Engineer: An aspartate in a loop just past a short helix marks this site on a DUF3368 domain-containing protein from Cyanophyceae. The binder is a nanobody, numbered sequentially along its chain.

The target: MLIKRVIINSSPLIVLFKSKQTDLLPQLFDEILVPGAVWDEVTAGRKNDVAATGLMKVSWAQRIEMTEISPEVLAWDLGKGESAVLGLALKKPGFAVIIDDRAARRCAQSFGVVTMLF

The starting nanobody: QVKLEESGGGSVQTGGSLRLTCAASGRTFSDLIMGWFRQAPGKEREFVSGINSDGGVTGYADSVKGRFTISRDNAKNTVDLQMNSLKPEDTAIYYCAAKEKRKGGLALENIEYWGQGTQVTVSS

The two are predicted to dock like this:
């Protein structure tokens, strides 16, 4: 089955902005969710940070608040952004996650959440 | 070893507030995931709230979301549970709980350290 709906973490999003490849995201996916915690991490950068300014300008990124993290995700002791990505994925069947951290990928796999790398 | 000591329990009327504090001693507090569990008479001990080692990630049982807030202070080796809008259903013994980060889940069977518990009673 083709993956069309994704939730993306800070690190891969920043890498794509800095490599000028973010246009790939709307070409590949119909829905691109960015948890509020991830959005805040990316946009907390300096004024001239290309990822911080770029995220605020794109039309394809949908900010979703995810304030409730399940005990199962919490036990993995992941970062705030990674925990929000996985918490949101557990509530949204059919979404894959774009994450690069090994522990976060193992957490996703333990819940049967499809993971992707760029 | 880690020793956990709860305080702040007591009796309050419906709608009232209480703040529980758990003081930890022993191992490095910043290596611990902390939580609160509770046990009402005749029921199994249940998860209430948890907080990861640096305080950046919190979780809550559905029954307490929006009413309870967990926080930690790694400089003071404490974890707090602020309980607002209390209901008679919240009446229970509340236990502070801890486990080392990244050594299994925050499930009841994986908790390594328990406090002795503090009674919370909410009257109608």
């Amino acid at each position: 089955m083709l993956i069309k709906r994704v939730i993306i973490n800070s690190s891969p999003l920043i890498v794509l902005f800095k490599s000028k490849q973010t246009d790939l995201l709307p070409q590949l996916f119909d829905e691109i969710l960015v948890p509020g915690a991830v959005w805040d991490e990316v946009t907390a950068g300096r004024k001239n940070d290309v990822a911080a300014t770029g995220l605020m300008k794109v039309s394809w990124a949908q900010r979703i608040e995810m304030t409730e993290i399940s005990p199962e995700v919490l036990a993995w002791d992941l970062g705030k952004g990674e925990s929000a990505v996985l918490g949101l994925a557990l509530k949204k069947p059919g979404f894959a996650v774009i994450i690069d951290d090994r522990a976060a990928r193992r957490c996703a796999q333990s819940f049967g959440v499809v993971t992707m790398l760029f | 070893q880690v020793k956990l000591e709860e305080s702040g329990g007591g009796s309050v009327q419906t709608g009232g507030s209480l703040r529980l504090t758990c003081a930890a001693s022993g191992r490095t507090f910043s290596d611990l995931i902390m939580g609160w569990f509770r046990q009402a008479p005749g029921k199994e001990r249940e998860f209430v709230s948890g907080i990861n080692s640096d305080g950046g990630v919190t979780g809550y049982a559905d029954s307490v979301k929006g009413r309870f807030t967990i926080s930690r202070d790694n400089a003071k080796n404490t974890v707090d549970l602020q309980m607002n809008s209390l209901k008679p259903e919240d009446t229970a013994i509340y236990y502070c709980a801890a486990k080392e980060k990244r050594k299994g889940g925050l499930a009841l069977e994986n908790i390594e350290y328990w406090g002795q518990g503090t009674q919370v009673t909410v009257s109608s």

Analyst: That aspartate is target D77, hydrogen-bonded by binder N52 and S53 in CDR2. Framework residue F47 rests on target P71. All structures and binding outcomes here are computational estimates, and none has been measured.

Engineer: The first round brings L32Y in CDR1 and G56Q in CDR2. What happens?

Analyst: L32 has no stable partner, and G56 grazes target K80. The pair is computed to be favorable and becomes the working design. The new residues touch no more than the old, and binder N52 loses its hydrogen bond to target D77, so contacts don't explain the gain.

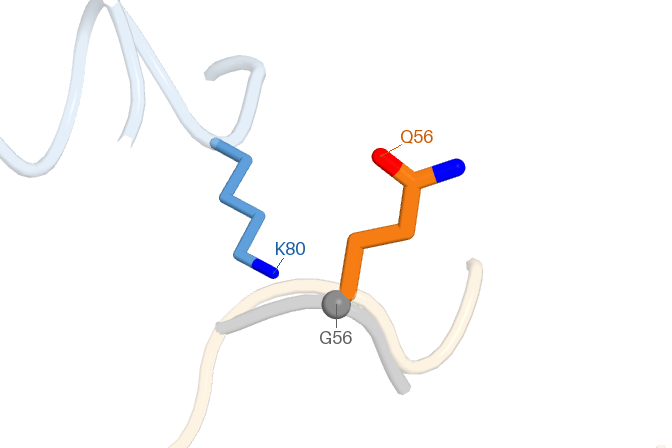
G56Q beside target K80, with the old side chain gray, the new one orange and target residues blue. Throughout, dashed lines are the polar contacts of just the one model drawn; the text goes by what most predictions agree on, which may be fewer bonds.

Engineer: What about N52S with R102G in CDR3?

Analyst: N52 now hydrogen-bonds to the target's L78 backbone, while R102 brushes A75 and W76. The calculation disfavors this pair, so it is dropped. The variant has no reliable placement, and neither mutation can be blamed individually.

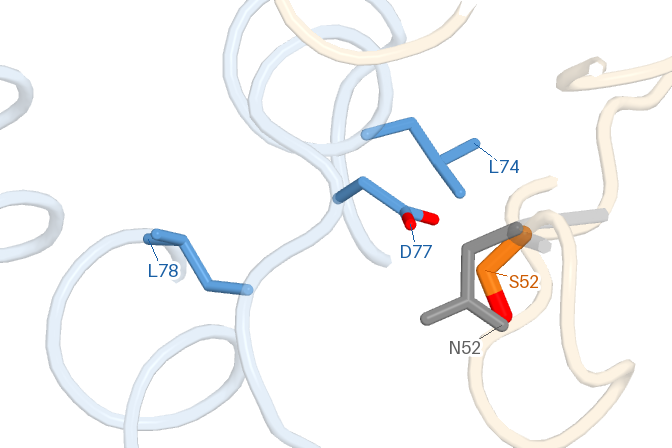
N52S near target L74, D77 and L78.

Engineer: And N52S with I33A in CDR1?

Analyst: I33 lies against target A75 and D77, and N52 has that L78 bond. The result is computed to be neutral, and the working design stands. A33 keeps only A75, and S52 skims L74. Binder S53 loses its backbone bond to D77, and binder D54 nears that like charge. Meanwhile, binder K101 gains a salt bridge to D77 and R102 a backbone bond to A75, so the changes may cancel.

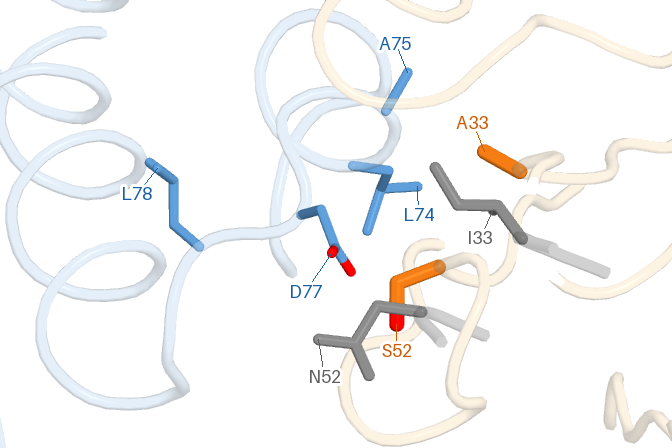
I33A and N52S with target L74, A75, D77 and L78.

Engineer: How do V57T and G59R fare in CDR2?

Analyst: V57 nestles among target I69, L74, K80 and S83, and G59 lightly meets I69 and L74. The pair is strongly disfavored by the calculation and discarded. No dependable complex emerges. Threonine may be too polar for that largely greasy patch, or arginine too long.

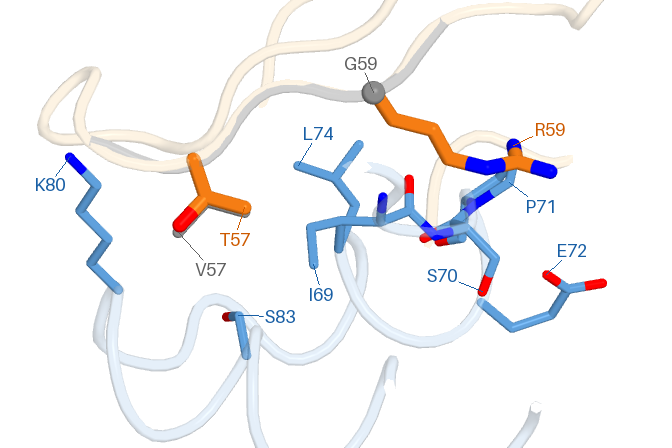
V57T and G59R laid onto the earlier pose, near target I69, P71, L74, K80 and S83.

Engineer: Suppose the only mutation is N52W.

Analyst: That replaces the asparagine bonded to the target's L78 backbone. It is computed to be highly unfavorable, and N52 stays. The binding mode becomes uncertain, probably because an indole ring needs more room than this loop offers.

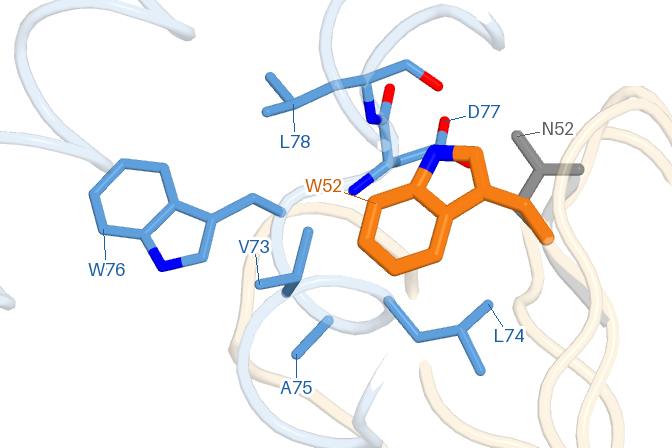
N52W superimposed on the earlier pose, with target L74, D77 and L78.

Engineer: Next come S53K, Q56Y and K101Y.

Analyst: S53 bonds to target D77 through backbone and side chain, Q56 grazes K80, and K101 leans on D77. The calculation heavily disfavors the trio, and none is kept. The model cannot place it with confidence. Removing both a hydroxyl and a lysine from around the aspartate could be costly, though no mutation is isolated.

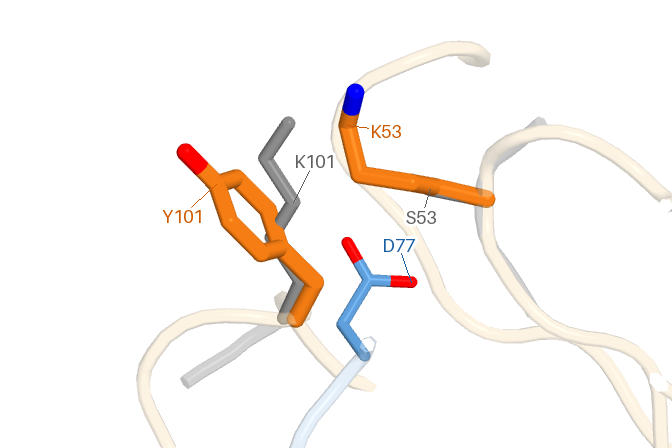
K101Y and S53K laid onto the earlier pose around target D77.

Engineer: What do I33Y and T58Y do?

Analyst: I33 sits against target A75 and D77, while T58 in CDR2 skims T67, I69 and L74. Together they are computed to be very unfavorable and are set aside. With no trustworthy pose, I can only suspect that one or both rings crowd the target helix.

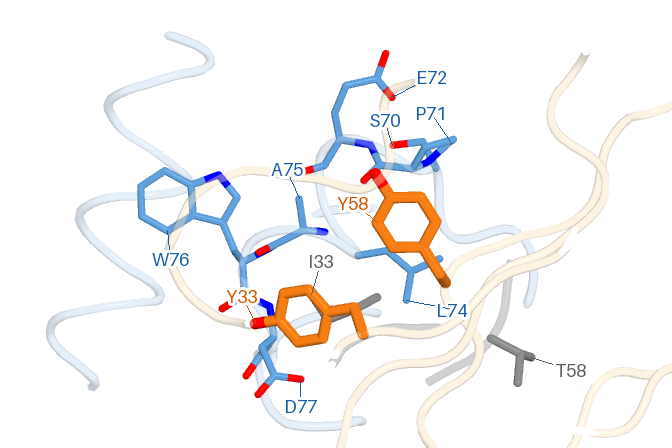
T58Y and I33Y overlaid on the earlier pose, near target P71, L74, A75 and D77.

Engineer: Take G50A and N52G in CDR2, plus G105F in CDR3.

Analyst: G50 just reaches target L74, N52 bonds to the L78 backbone, and G105 brushes A75. This set is sharply disfavored by the calculation, leaving the working design unchanged. Its docking is unresolved. The existing glycines may permit a close approach that side chains obstruct.

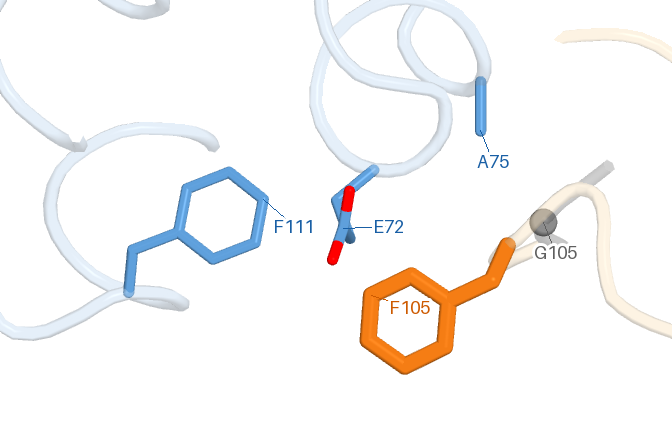
G105F with target E72, A75 and F111.

Engineer: How about K99L and N110S in CDR3?

Analyst: Neither original residue has a lasting target contact. The calculation favors the pair, and both join the working design. L99 now rests on target A75, while S110 remains unengaged. Leucine against an alanine methyl is a plausible hydrophobic gain, although the serine could contribute indirectly.

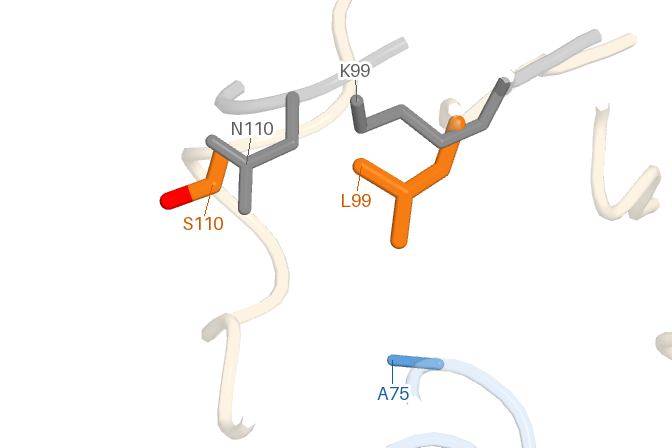
K99L and N110S with target A75.

Engineer: Then I33V, T58D and G104K?

Analyst: I33 contacts target A75 and D77, T58 grazes I69 and L74, and G104 in CDR3 skirts A75 and W76. The combination is computed to be strongly unfavorable and goes no further. No convincing arrangement is predicted. New charges beside nonpolar residues may be expensive to strip of water.

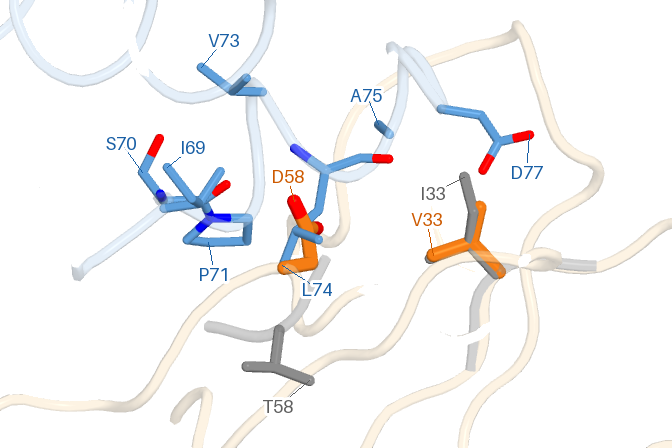
T58D and I33V laid onto the earlier pose, with target I69, L74, A75 and D77.

Engineer: What of N52S with I111V in CDR3?

Analyst: By now N52 only brushes target L74, D77 and L78, and I111 has no steady partner. This pairing is favored by the calculation and carried forward. S52 skims L74 and D77, and V111 stays clear. Elsewhere, binder K101 gains a salt bridge to D77, binder L106 settles on L74 and A75, and binder D62 is no longer near the like-charged target E68. The benefit may come from that resettling. Given its earlier results, serine's value seems to depend on context.

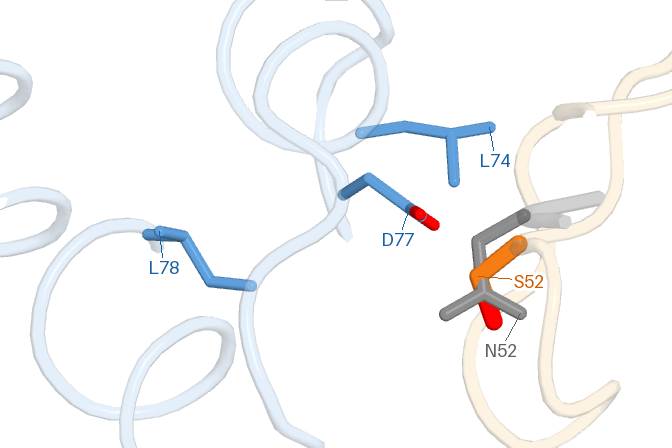
N52S beside target L74, D77 and L78.

Engineer: And E100R alone, in CDR3?

Analyst: E100 makes no consistent target contact. Reversing its charge is computed to be essentially neutral, so it isn't adopted. The arginine finds no partner either, which probably explains the indifference.

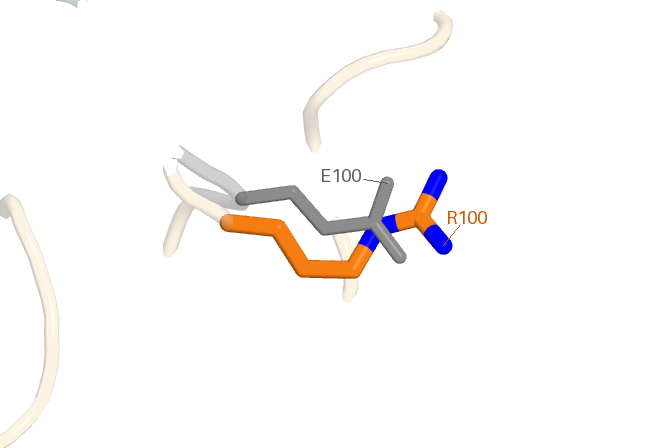
E100R, with no target residue close enough to be drawn.

Engineer: Now combine I33L, E100R and R102G.

Analyst: I33 lies on target A75 and D77, and E100 is unengaged. R102 rests on W76 and shares a backbone hydrogen bond with A75. The three are computed to be favorable and enter the working design. L33 contacts L74 and A75, R100 grazes A75, and G102 keeps the backbone bond, which needs no side chain. Trading an aspartate neighbor for a leucine may suit L33. E100R alone changed little, but the credit cannot be divided further.

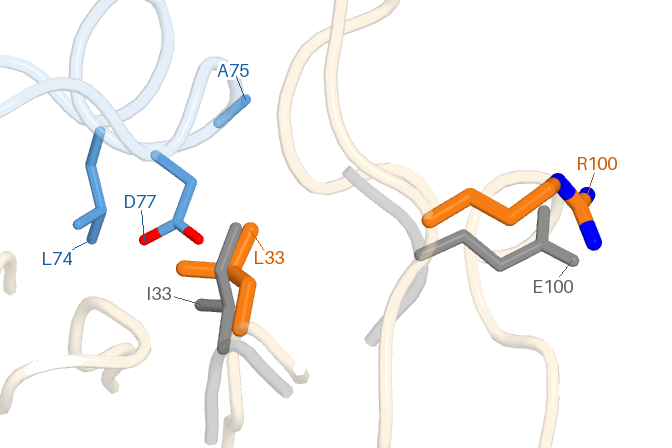
I33L and E100R near target L74, A75 and D77.

Engineer: What does G50W do?

Analyst: G50 makes only glancing contact with target L74. The calculation strongly disfavors tryptophan here, so glycine remains. The predicted complex loses definition, most likely because there is no room for a ring against the helix.

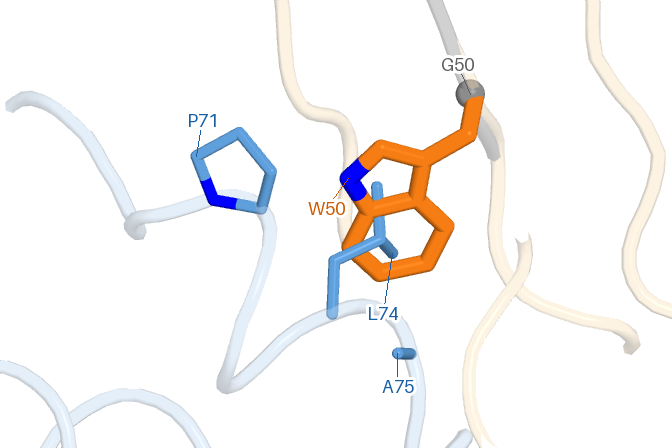
G50W placed on the earlier pose, with target P71, L74 and A75.

Engineer: And G50D with T58V?

Analyst: Both original residues lightly touch target L74, and T58 also reaches I69. These mutations are computed to be markedly unfavorable, and neither is retained. The pose is again uncertain. A carboxylate beside leucine is a likely liability, though valine could share responsibility.

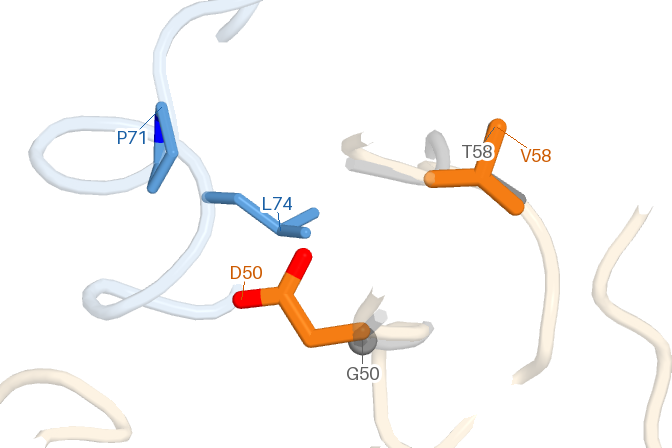
T58V and G50D near target P71 and L74.

Engineer: How does G59S fare?

Analyst: G59 brushes target I69 and L74. The mutation is favored by the calculation and kept. S59 hydrogen-bonds to the I69 backbone and fits against P71 and L74. Serine seems small enough to fill a gap where arginine may not fit, while adding a polar anchor.

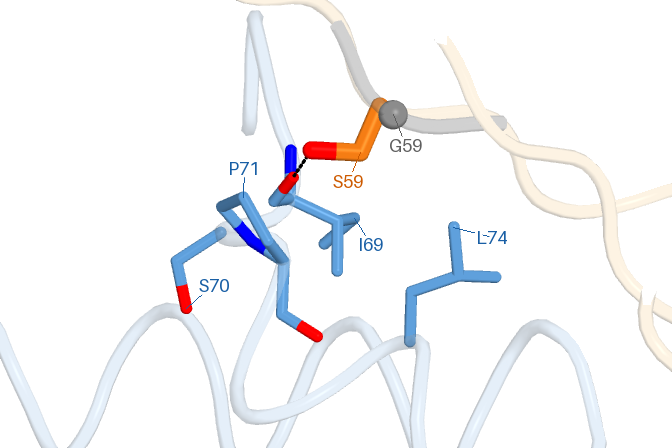
G59S with target I69, S70, P71 and L74.

Engineer: Which design comes out best overall?

Analyst: That last one, carrying L32Y, I33L, N52S, G56Q, G59S, K99L, E100R, R102G, N110S and I111V. It is computed to be far more favorable than the start, with a confidently modelled interface.

Its sequence: QVKLEESGGGSVQTGGSLRLTCAASGRTFSDYLMGWFRQAPGKEREFVSGISSDGQVTSYADSVKGRFTISRDNAKNTVDLQMNSLKPEDTAIYYCAALRKGKGGLALESVEYWGQGTQVTVSS

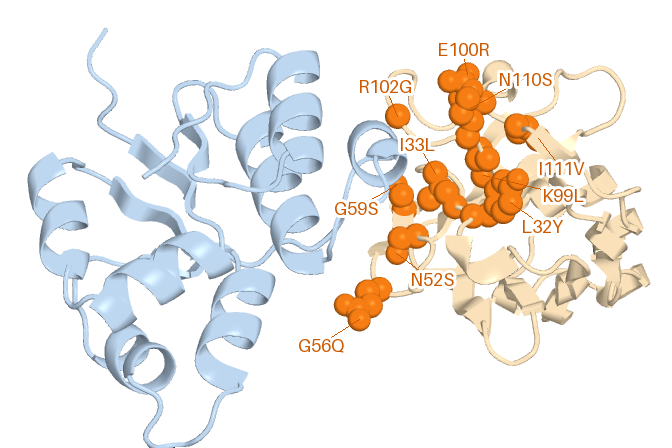
The final complex, with the target pale blue, the binder pale orange and side chains that differ from the start as orange spheres.

Engineer: So what does this target want from a binder?

Analyst: The predictions favor nonpolar cover for target P71, L74 and A75, supplied by binder L33, F47 and L106, with V57 against target I69 and L74. Around target D77 they favor hydrogen bonds from binder S53 and a positive charge from K101. The target's backbone offers further anchors, at I69 for a small polar residue such as binder S59, and at A75 for the main chain of binder G102. At the edge, binder K65 forms a salt bridge with target E68, and Q56 rests on target K80.

They also favor keeping glycine at binder position 50 and a small residue at 52, since tryptophan at either is strongly disfavored. Added bulk or charge at binder positions 58, 104 and 105 looks worth avoiding too, though that evidence comes only from combined mutations.